The target was 6,7-dimethyl-8-ribityllumazine synthase 1: MAKIKPVHILIVEARFYDDMADAMLDGAKHALDAAGATYDIVTVPGALEIPAAIAMALDGADEGGAEYDGFVALGMVIRGETYHFDIVANESARALMDLAVSESLALGNGILTVENDEQAWARARRTEGDKGGFAARAALTMIELKQRLGAEK

The starting design was a 65-residue minibinder: SDYFDFDPSGMSPIQLAFYLANTYQFYGDDDIADEAIDILEANVDDPDFIEAFREIMEELKEILR

Modelled complex:
């Protein structure tokens, strides 16, 4: 197989919980660095803003901006005492899924929905669940799918 | 199973593969991965494509464990 250029990834992170976002980002960077990938990082306030940020990046590439081989979505949604949790979790997942299919995006989904802080930390830390790293590796796998199966005309 | 609520007609093989793989990634149940492969086999008539998809799904399983 010919040597290929490193893949370039956009990480879109929601920073509702700054310290957990730091942990998720650490895991994602660690996995991408290990694969020799390069990346840009965009920060949004919450998980609901992640699909729109990806859509804007796609528009930017059409206008001569940066082009990305894949995307990593990072976010933490922790159940509170109100119904806002269900709206954020369901609508962000639906919008990401719609984008991934309609645009054939190589996307790793690291938007986590958990019941409490203990579950959140167990998944966010690279030394425990490392779900930021898992999302990055999923993005790389989806890039591989696109390369192997999308080489047709 | 109700994991896949969609009409695959009109999708190209790569569009279908992306949809199936993403559905598994988003929901993470091993039964979903098996059903995804069955759906692809029923709608794509290319053994090499199907085998490549199986390998990709196995990678996703390893990641999501």
């Amino acid at each position: 197989m010919a040597k290929i250029k490193p893949v370039h990834i956009l990480i879109v992170e929601a920073r509702f919980y700054d310290d957990m976002a730091d942990a998720m980002l650490d895991g994602a960077k660690h996995a991408l660095d290990a694969a020799g990938a390069t990346y840009d990082i965009v920060t949004v306030p919450g998980a609901l803003e992640i699909p729109a940020a990806i859509a804007m990046a796609l528009d930017g590439a059409d206008e001569g901006g940066a082009e990305y081989d894949g995307f990593v979505a990072l976010g933490m949604v922790i159940r509170g005492e109100t119904y806002h949790f269900d709206i954020v979790a369901n609508e962000s997942a639906r919008a990401l899924m719609d984008l991934a299919v309609s645009e054939s995006l190589a996307l790793g989904n690291g938007i986590l929905t958990v019941e409490n802080d203990e579950q959140a930390w167990a998944r966010a830390r690279r030394t425990e669940g490392d779900k930021g790293g898992f999302a990055a590796r999923a993005a790389l796998t989806m890039i591989e799918l696109k390369q192997r199966l999308g080489a047709e005309k | 199973s109700d994991y896949f609520d969609f009409d695959p007609s009109g999708m190209s093989p790569i569009q279908l593969a992306f949809y199936l793989a993403n559905t598994y990634q988003f929901y993470g149940d091993d039964d979903i991965a098996d059903e995804a492969i069955d759906i692809l086999e029923a709608n794509v008539d290319d053994p090499d494509f199907i085998e490549a998809f199986r390998e990709i799904m196995e990678e996703l399983k390893e990641i999501l464990r």

The site comprised two helical stretches of the target and a loop and strand between them. Binder helix 1 lay against target Met97, Val101 and Met142 and reached the strand at Leu107 to Asn109. Binder helix 3 followed the target helix from Phe134 to Leu149, where nonpolar side chains sat beside the charged Glu144 and Arg148. All structures and binding outcomes described here were computed rather than measured. Each variant was built on, and compared with, the best design up to that point, called the working design.

The change A52R, in helix 3, lowered predicted affinity. Binder Ala52 had only grazed target Arg148 and Leu149, while the arginine rested against Leu149. A positive charge near target Arg148 may have cost more than the added contact returned, and alanine was kept.

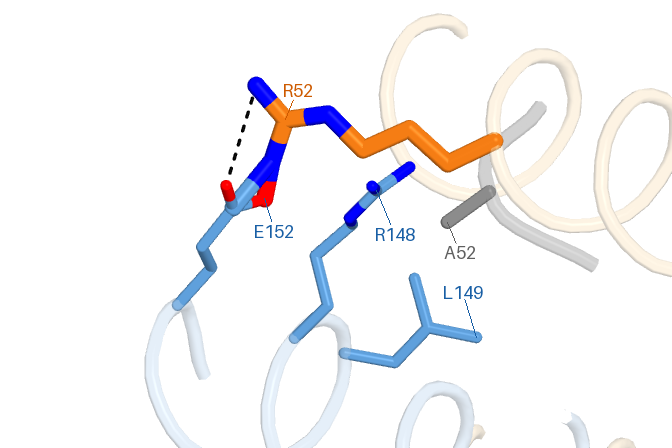
A52R is shown with the old side chain in gray, the new one in orange, and target Arg148, Leu149 and Glu152 in blue. Only one of the repeated predictions is pictured each time, with dashes for its possible hydrogen bonds; some don't hold up in repeat predictions, and the text doesn't count them.

Pairing Q25V in helix 1 with F49W in helix 3 gave much lower predicted affinity. Binder Gln25 had hydrogen-bonded to the target backbone at Leu107 and Asn109, which a valine side chain cannot do. Trp49 kept its predecessor's contact with target Leu149, added a hydrogen bond to that backbone and reached Lys153. Elsewhere, binder Tyr19 and Leu60 each lost some packing while Leu64 gained some. The missing strand bonds were a likely cause, and both changes were discarded.

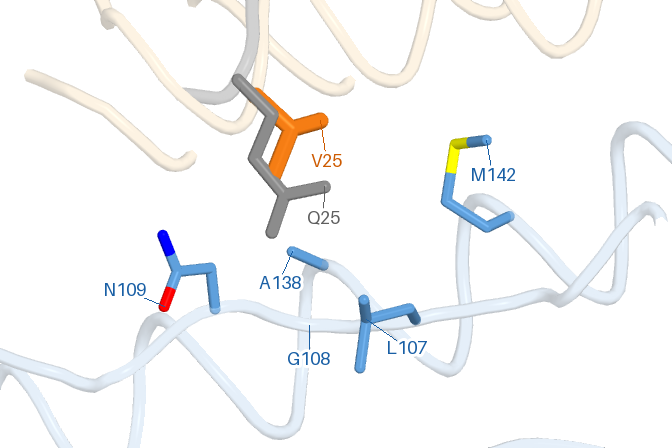
Q25V is shown with target Leu107, Gly108 and Asn109.

With Q15L and Q25N, predicted affinity was again much lower. Binder Gln15, in helix 1, had only brushed target Ser104. The variant could not be placed reliably on the target, so its contacts were unknown. Asparagine retains the amide of glutamine but is one carbon shorter, and perhaps it could not reach the strand.

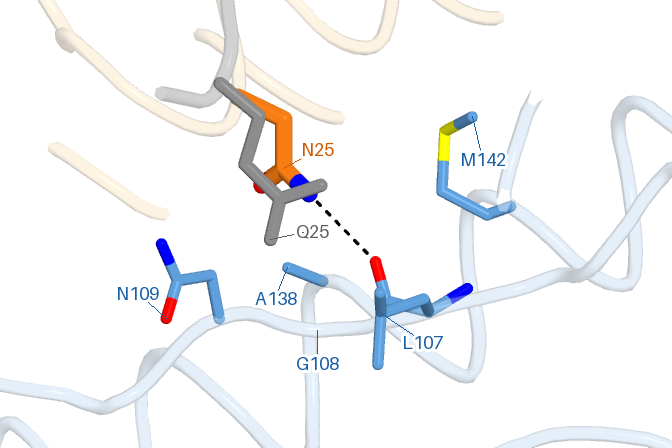
Q25N appears beside target Leu107, Asn109 and Met142.

F26H in helix 1 and F53A in helix 3 together lowered predicted affinity sharply. Binder Phe26 had covered target Ala93, Leu96, Met97 and Asn109, whereas the smaller, more polar histidine only skimmed this largely nonpolar patch. Position 53 had no lasting target contact with either residue, but losing its ring might have loosened the binder's own fold.

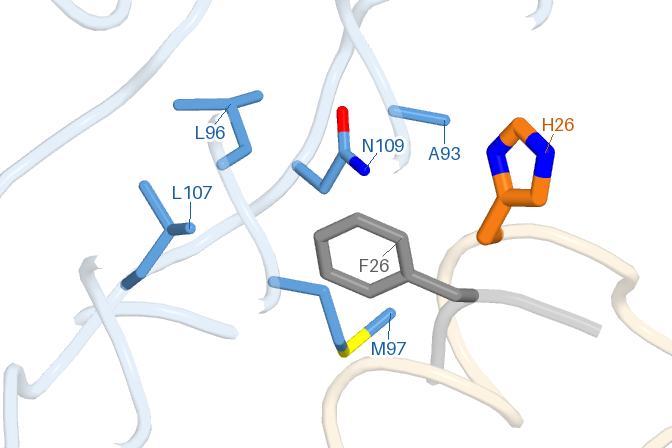
F26H is drawn with target Ala93, Leu96, Met97 and Asn109.

The variant carrying I14N and Q25D had far lower predicted affinity. It had no dependable placement from which to read contacts. Asparagine presumably suited target Leu149 less well than Ile14 of binder helix 1 had, and aspartate lacks both the reach of Gln25 and its hydrogen-bond donor.

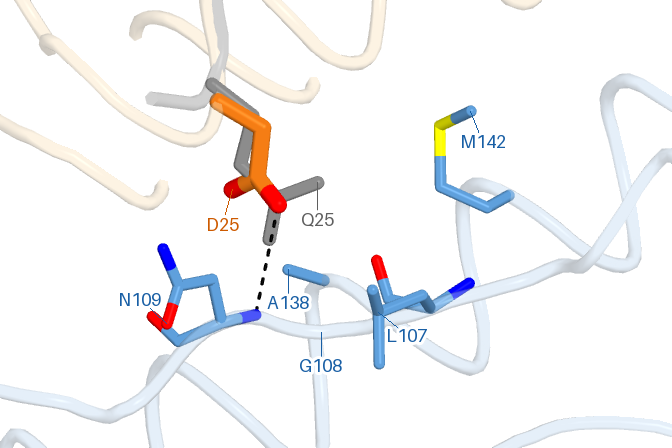
Q25D is shown near target Leu107, Gly108 and Asn109.

N22M in helix 1, combined with I56V in helix 3, left predicted affinity about the same. Binder Asn22 had touched target Met97, and methionine extended that contact to Ala100 and Leu107. Val56 still met target Thr141 and Leu145 but no longer reached Glu144. A gain and a loss may have cancelled, and neither change was kept.

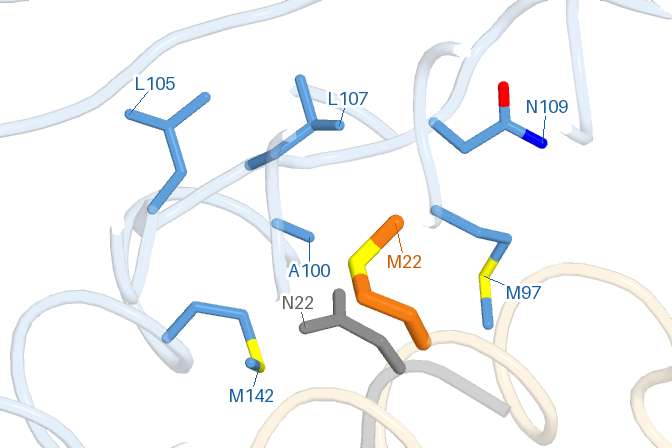
N22M appears with target Met97, Ala100 and Leu107.

For Y19L with F26T, both in helix 1, predicted affinity was lower. Binder Leu19 lay against target Met97 and Val101, as the tyrosine had. Thr26, however, made only glancing contact with the patch that phenylalanine had covered, suggesting again that a small polar residue fitted poorly there.

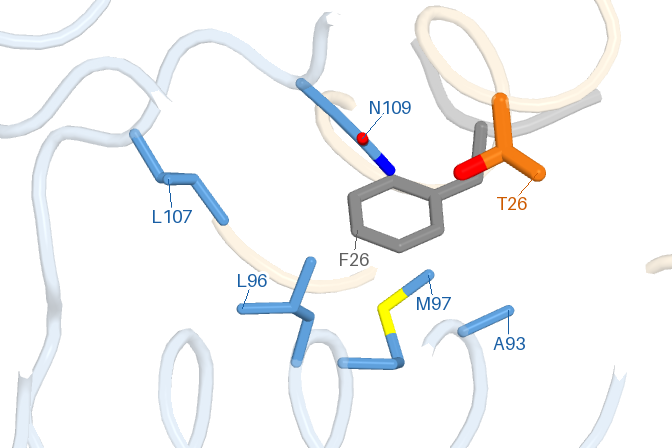
F26T is shown beside target Ala93, Leu96, Met97 and Asn109.

The change D2N made no appreciable difference to predicted affinity. This binder loop position had no consistent contact with the target before or after, so its charge probably mattered little. The starting sequence remained the working design.

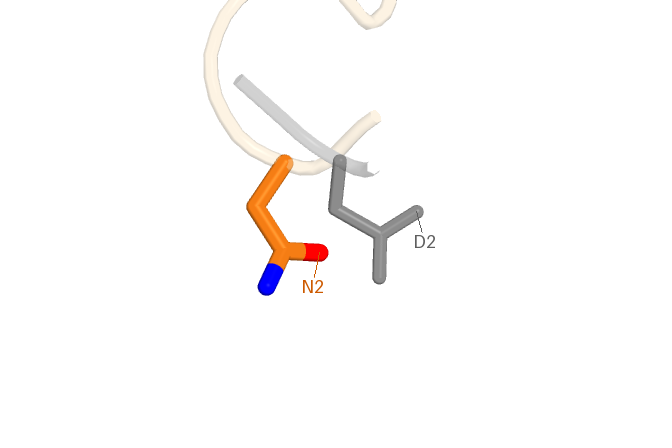
D2N is shown with no target residue close enough to draw.

A52I and E59K, both in helix 3, gave higher predicted affinity. Binder Ile52 settled against target Arg148 and Leu149, which alanine had scarcely reached. Binder Glu59 had touched target Thr141 while sitting near the like charge of Glu144, and lysine formed a salt bridge with that glutamate, although it also lay near Arg148. Fuller packing and better charge pairing could both have contributed, and this variant became the working design.

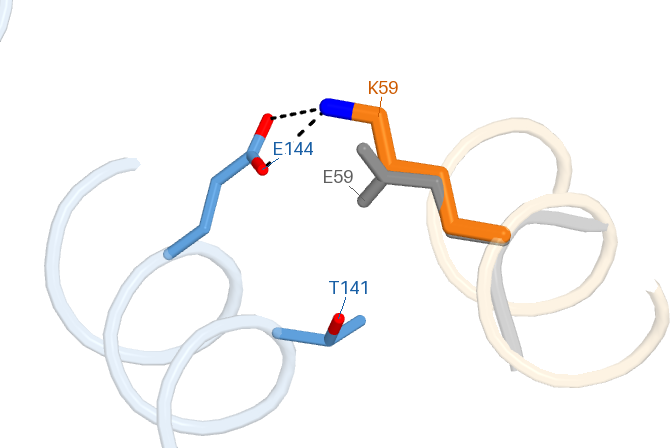
E59K is drawn with target Thr141 and Glu144.

After F49L and L64M in helix 3, predicted affinity was essentially unchanged. Binder Leu49 preserved the contact with target Leu149, suggesting that a ring was unnecessary, and neither residue at position 64 engaged the target steadily. Binder Phe26 picked up a contact with target Leu107, but the changes were not carried forward.

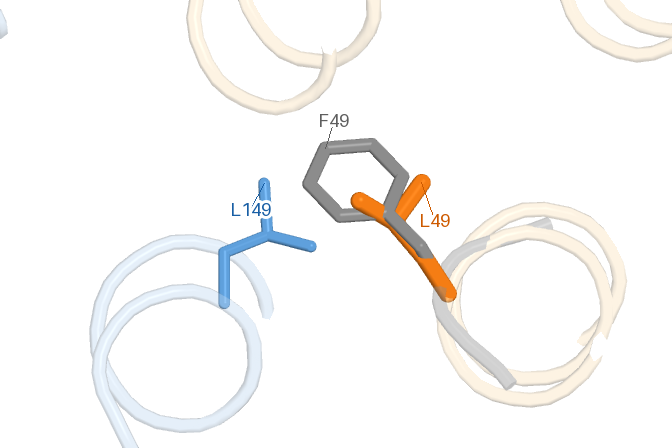
F49L is shown next to target Leu149.

Combining Q25V with F26L lowered predicted affinity. Binder Val25 rested on target Gly108, Asn109 and Met142 but lacked the glutamine's hydrogen bonds to the strand. Leu26 retained target Ala93 and Asn109, bonding to the latter through backbone, yet lost Leu96 and Met97. The new contacts apparently did not make up for the old ones.

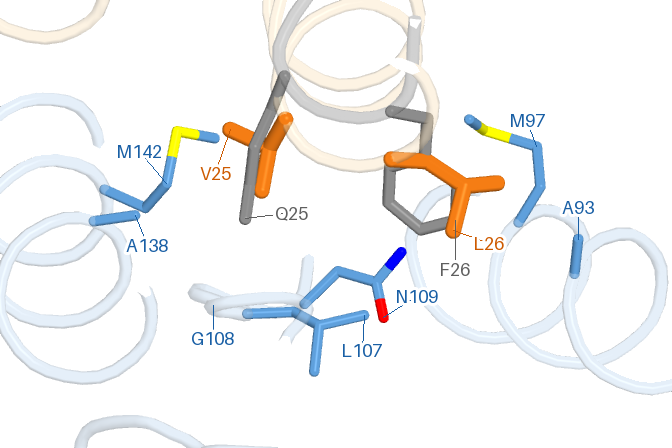
F26L and Q25V appear with target Ala93, Met97, Leu107, Gly108 and Asn109.

With T23L in helix 1 and I63S in helix 3, predicted affinity was also lower. Binder Leu23 made fuller contact with target Met97 than threonine had. Ile63 had spanned target Phe134 and Arg137, while serine kept only Arg137. Losing nonpolar cover on the aromatic ring was a plausible cause.

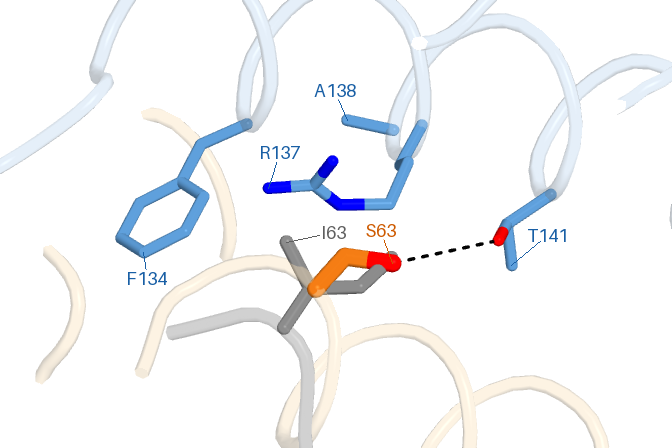
I63S is shown with target Phe134, Arg137, Ala138 and Thr141.

I56F together with K59M produced much lower predicted affinity. Binder Phe56 kept the isoleucine's contacts and added target Arg148, while Met59 lay on target Thr141 and gave up the salt bridge to Glu144. Binder Gln25 also lost a contact it had made with target Ala138 in the working design. The missing charge pair, crowding by the ring, or both may have been responsible.

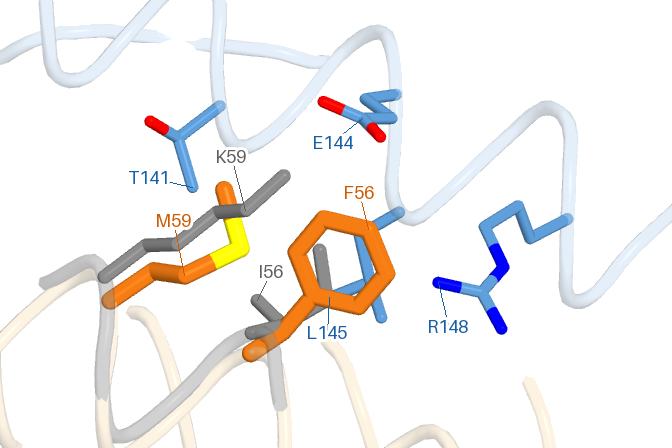
I56F and K59M are drawn with target Thr141, Glu144, Leu145 and Arg148.

F18Y in helix 1, paired with the reversion I52A, lowered predicted affinity. Binder Phe18 had sat among target Ser104, Leu105, Met142, Leu145 and Lys146. Tyrosine lost Lys146 but hydrogen-bonded to the target backbone at Leu105 and Ala106. Binder Ala52 once more hardly reached target Arg148 and Leu149. That lost packing, or the cost of burying a hydroxyl, could have outweighed the new bonds.

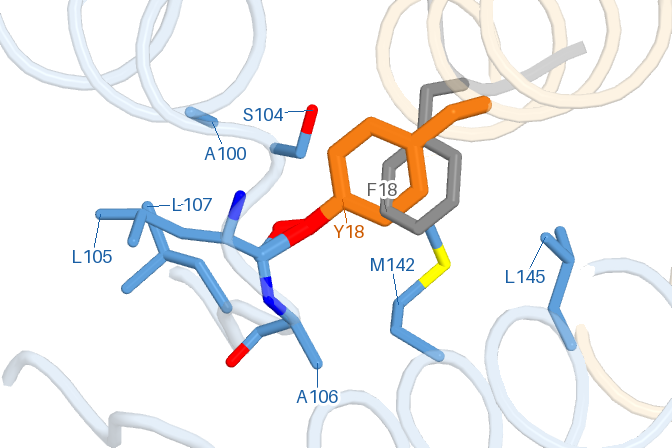
F18Y appears among target Ser104, Leu105, Ala106, Met142 and Leu145.

The variant with N22L and F49D had higher predicted affinity. Binder Leu22 kept target Met97 and added Leu107, while Asp49 still touched target Leu149. Elsewhere, binder Gln15 gained target Val101 and Gln25 lost Ala138. Leucine plausibly suited its nonpolar neighbours better than asparagine, though methionine had made similar contacts without a net gain, and Asp49 may have contributed. Both changes entered the working design.

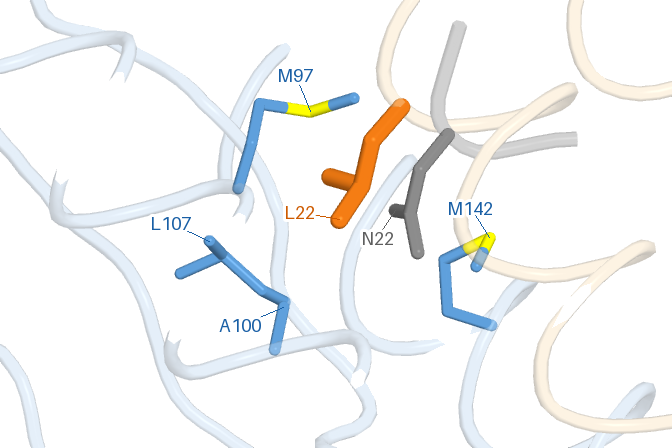
N22L is shown with target Met97, Ala100, Leu107 and Met142.

On its own, F18I gave higher predicted affinity. Binder Ile18 touched target Ala100 and Ser104, giving up the ring's contacts with Leu105, Met142, Leu145 and Lys146, and binder Ala17 now met target Leu145. The contacts alone did not explain the gain, though a smaller side chain may have let helix 1 seat more comfortably. The change was kept.

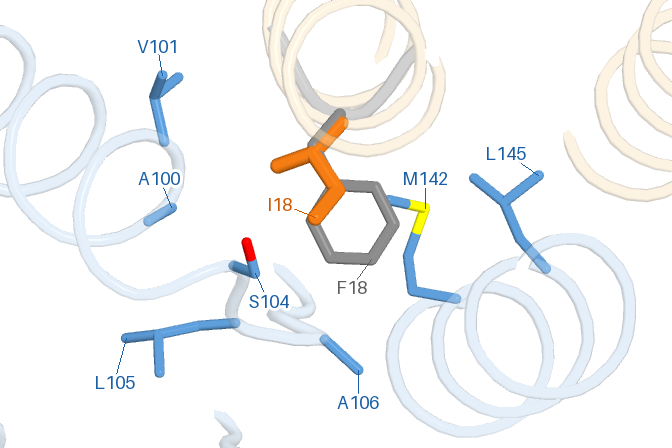
F18I is drawn with target Ala100, Ser104, Met142 and Leu145.

This last working design was the best overall, carrying F18I, N22L, F49D, A52I and E59K. Its interface was modelled with confidence, and its predicted affinity was far higher than that of the starting design.

The final sequence was: SDYFDFDPSGMSPIQLAIYLALTYQFYGDDDIADEAIDILEANVDDPDDIEIFREIMEKLKEILR

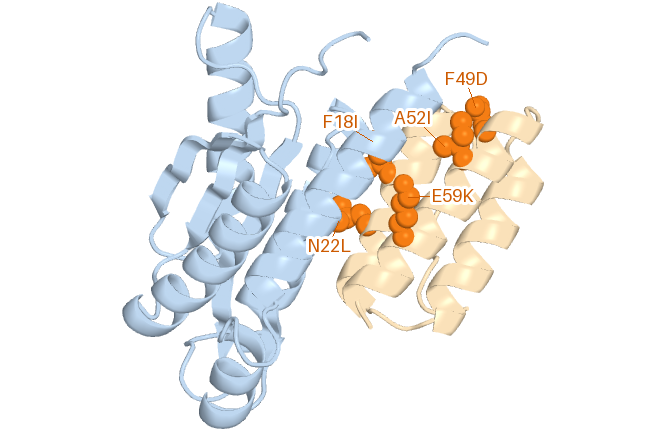
The whole final complex is shown with the target in pale blue, the binder in pale orange, and the side chains that differ from the start as orange spheres.

On binder helix 1, the predictions favored glutamine at 25, to hydrogen-bond with the target strand, and phenylalanine at 26, to cover the patch around target Ala93, Leu96 and Met97. Every variant that replaced either had lower predicted affinity. Nearby, they favored medium-sized aliphatic residues, with isoleucine over phenylalanine at 18 and leucine at 22.

On binder helix 3, the predictions favored isoleucine at 52, 56 and 63 along the target helix, with Lys59 opposite target Glu144. Binder Glu55 paired with target Arg148 but was never varied, and position 49 appeared tolerant. Features to avoid, by these predictions, were shorter side chains at 25, smaller or polar ones at 26 and 63, arginine at 52, and possibly a bulky ring at 56. Among the retained changes only F18I was tested alone, so most of these preferences were inferred from paired changes.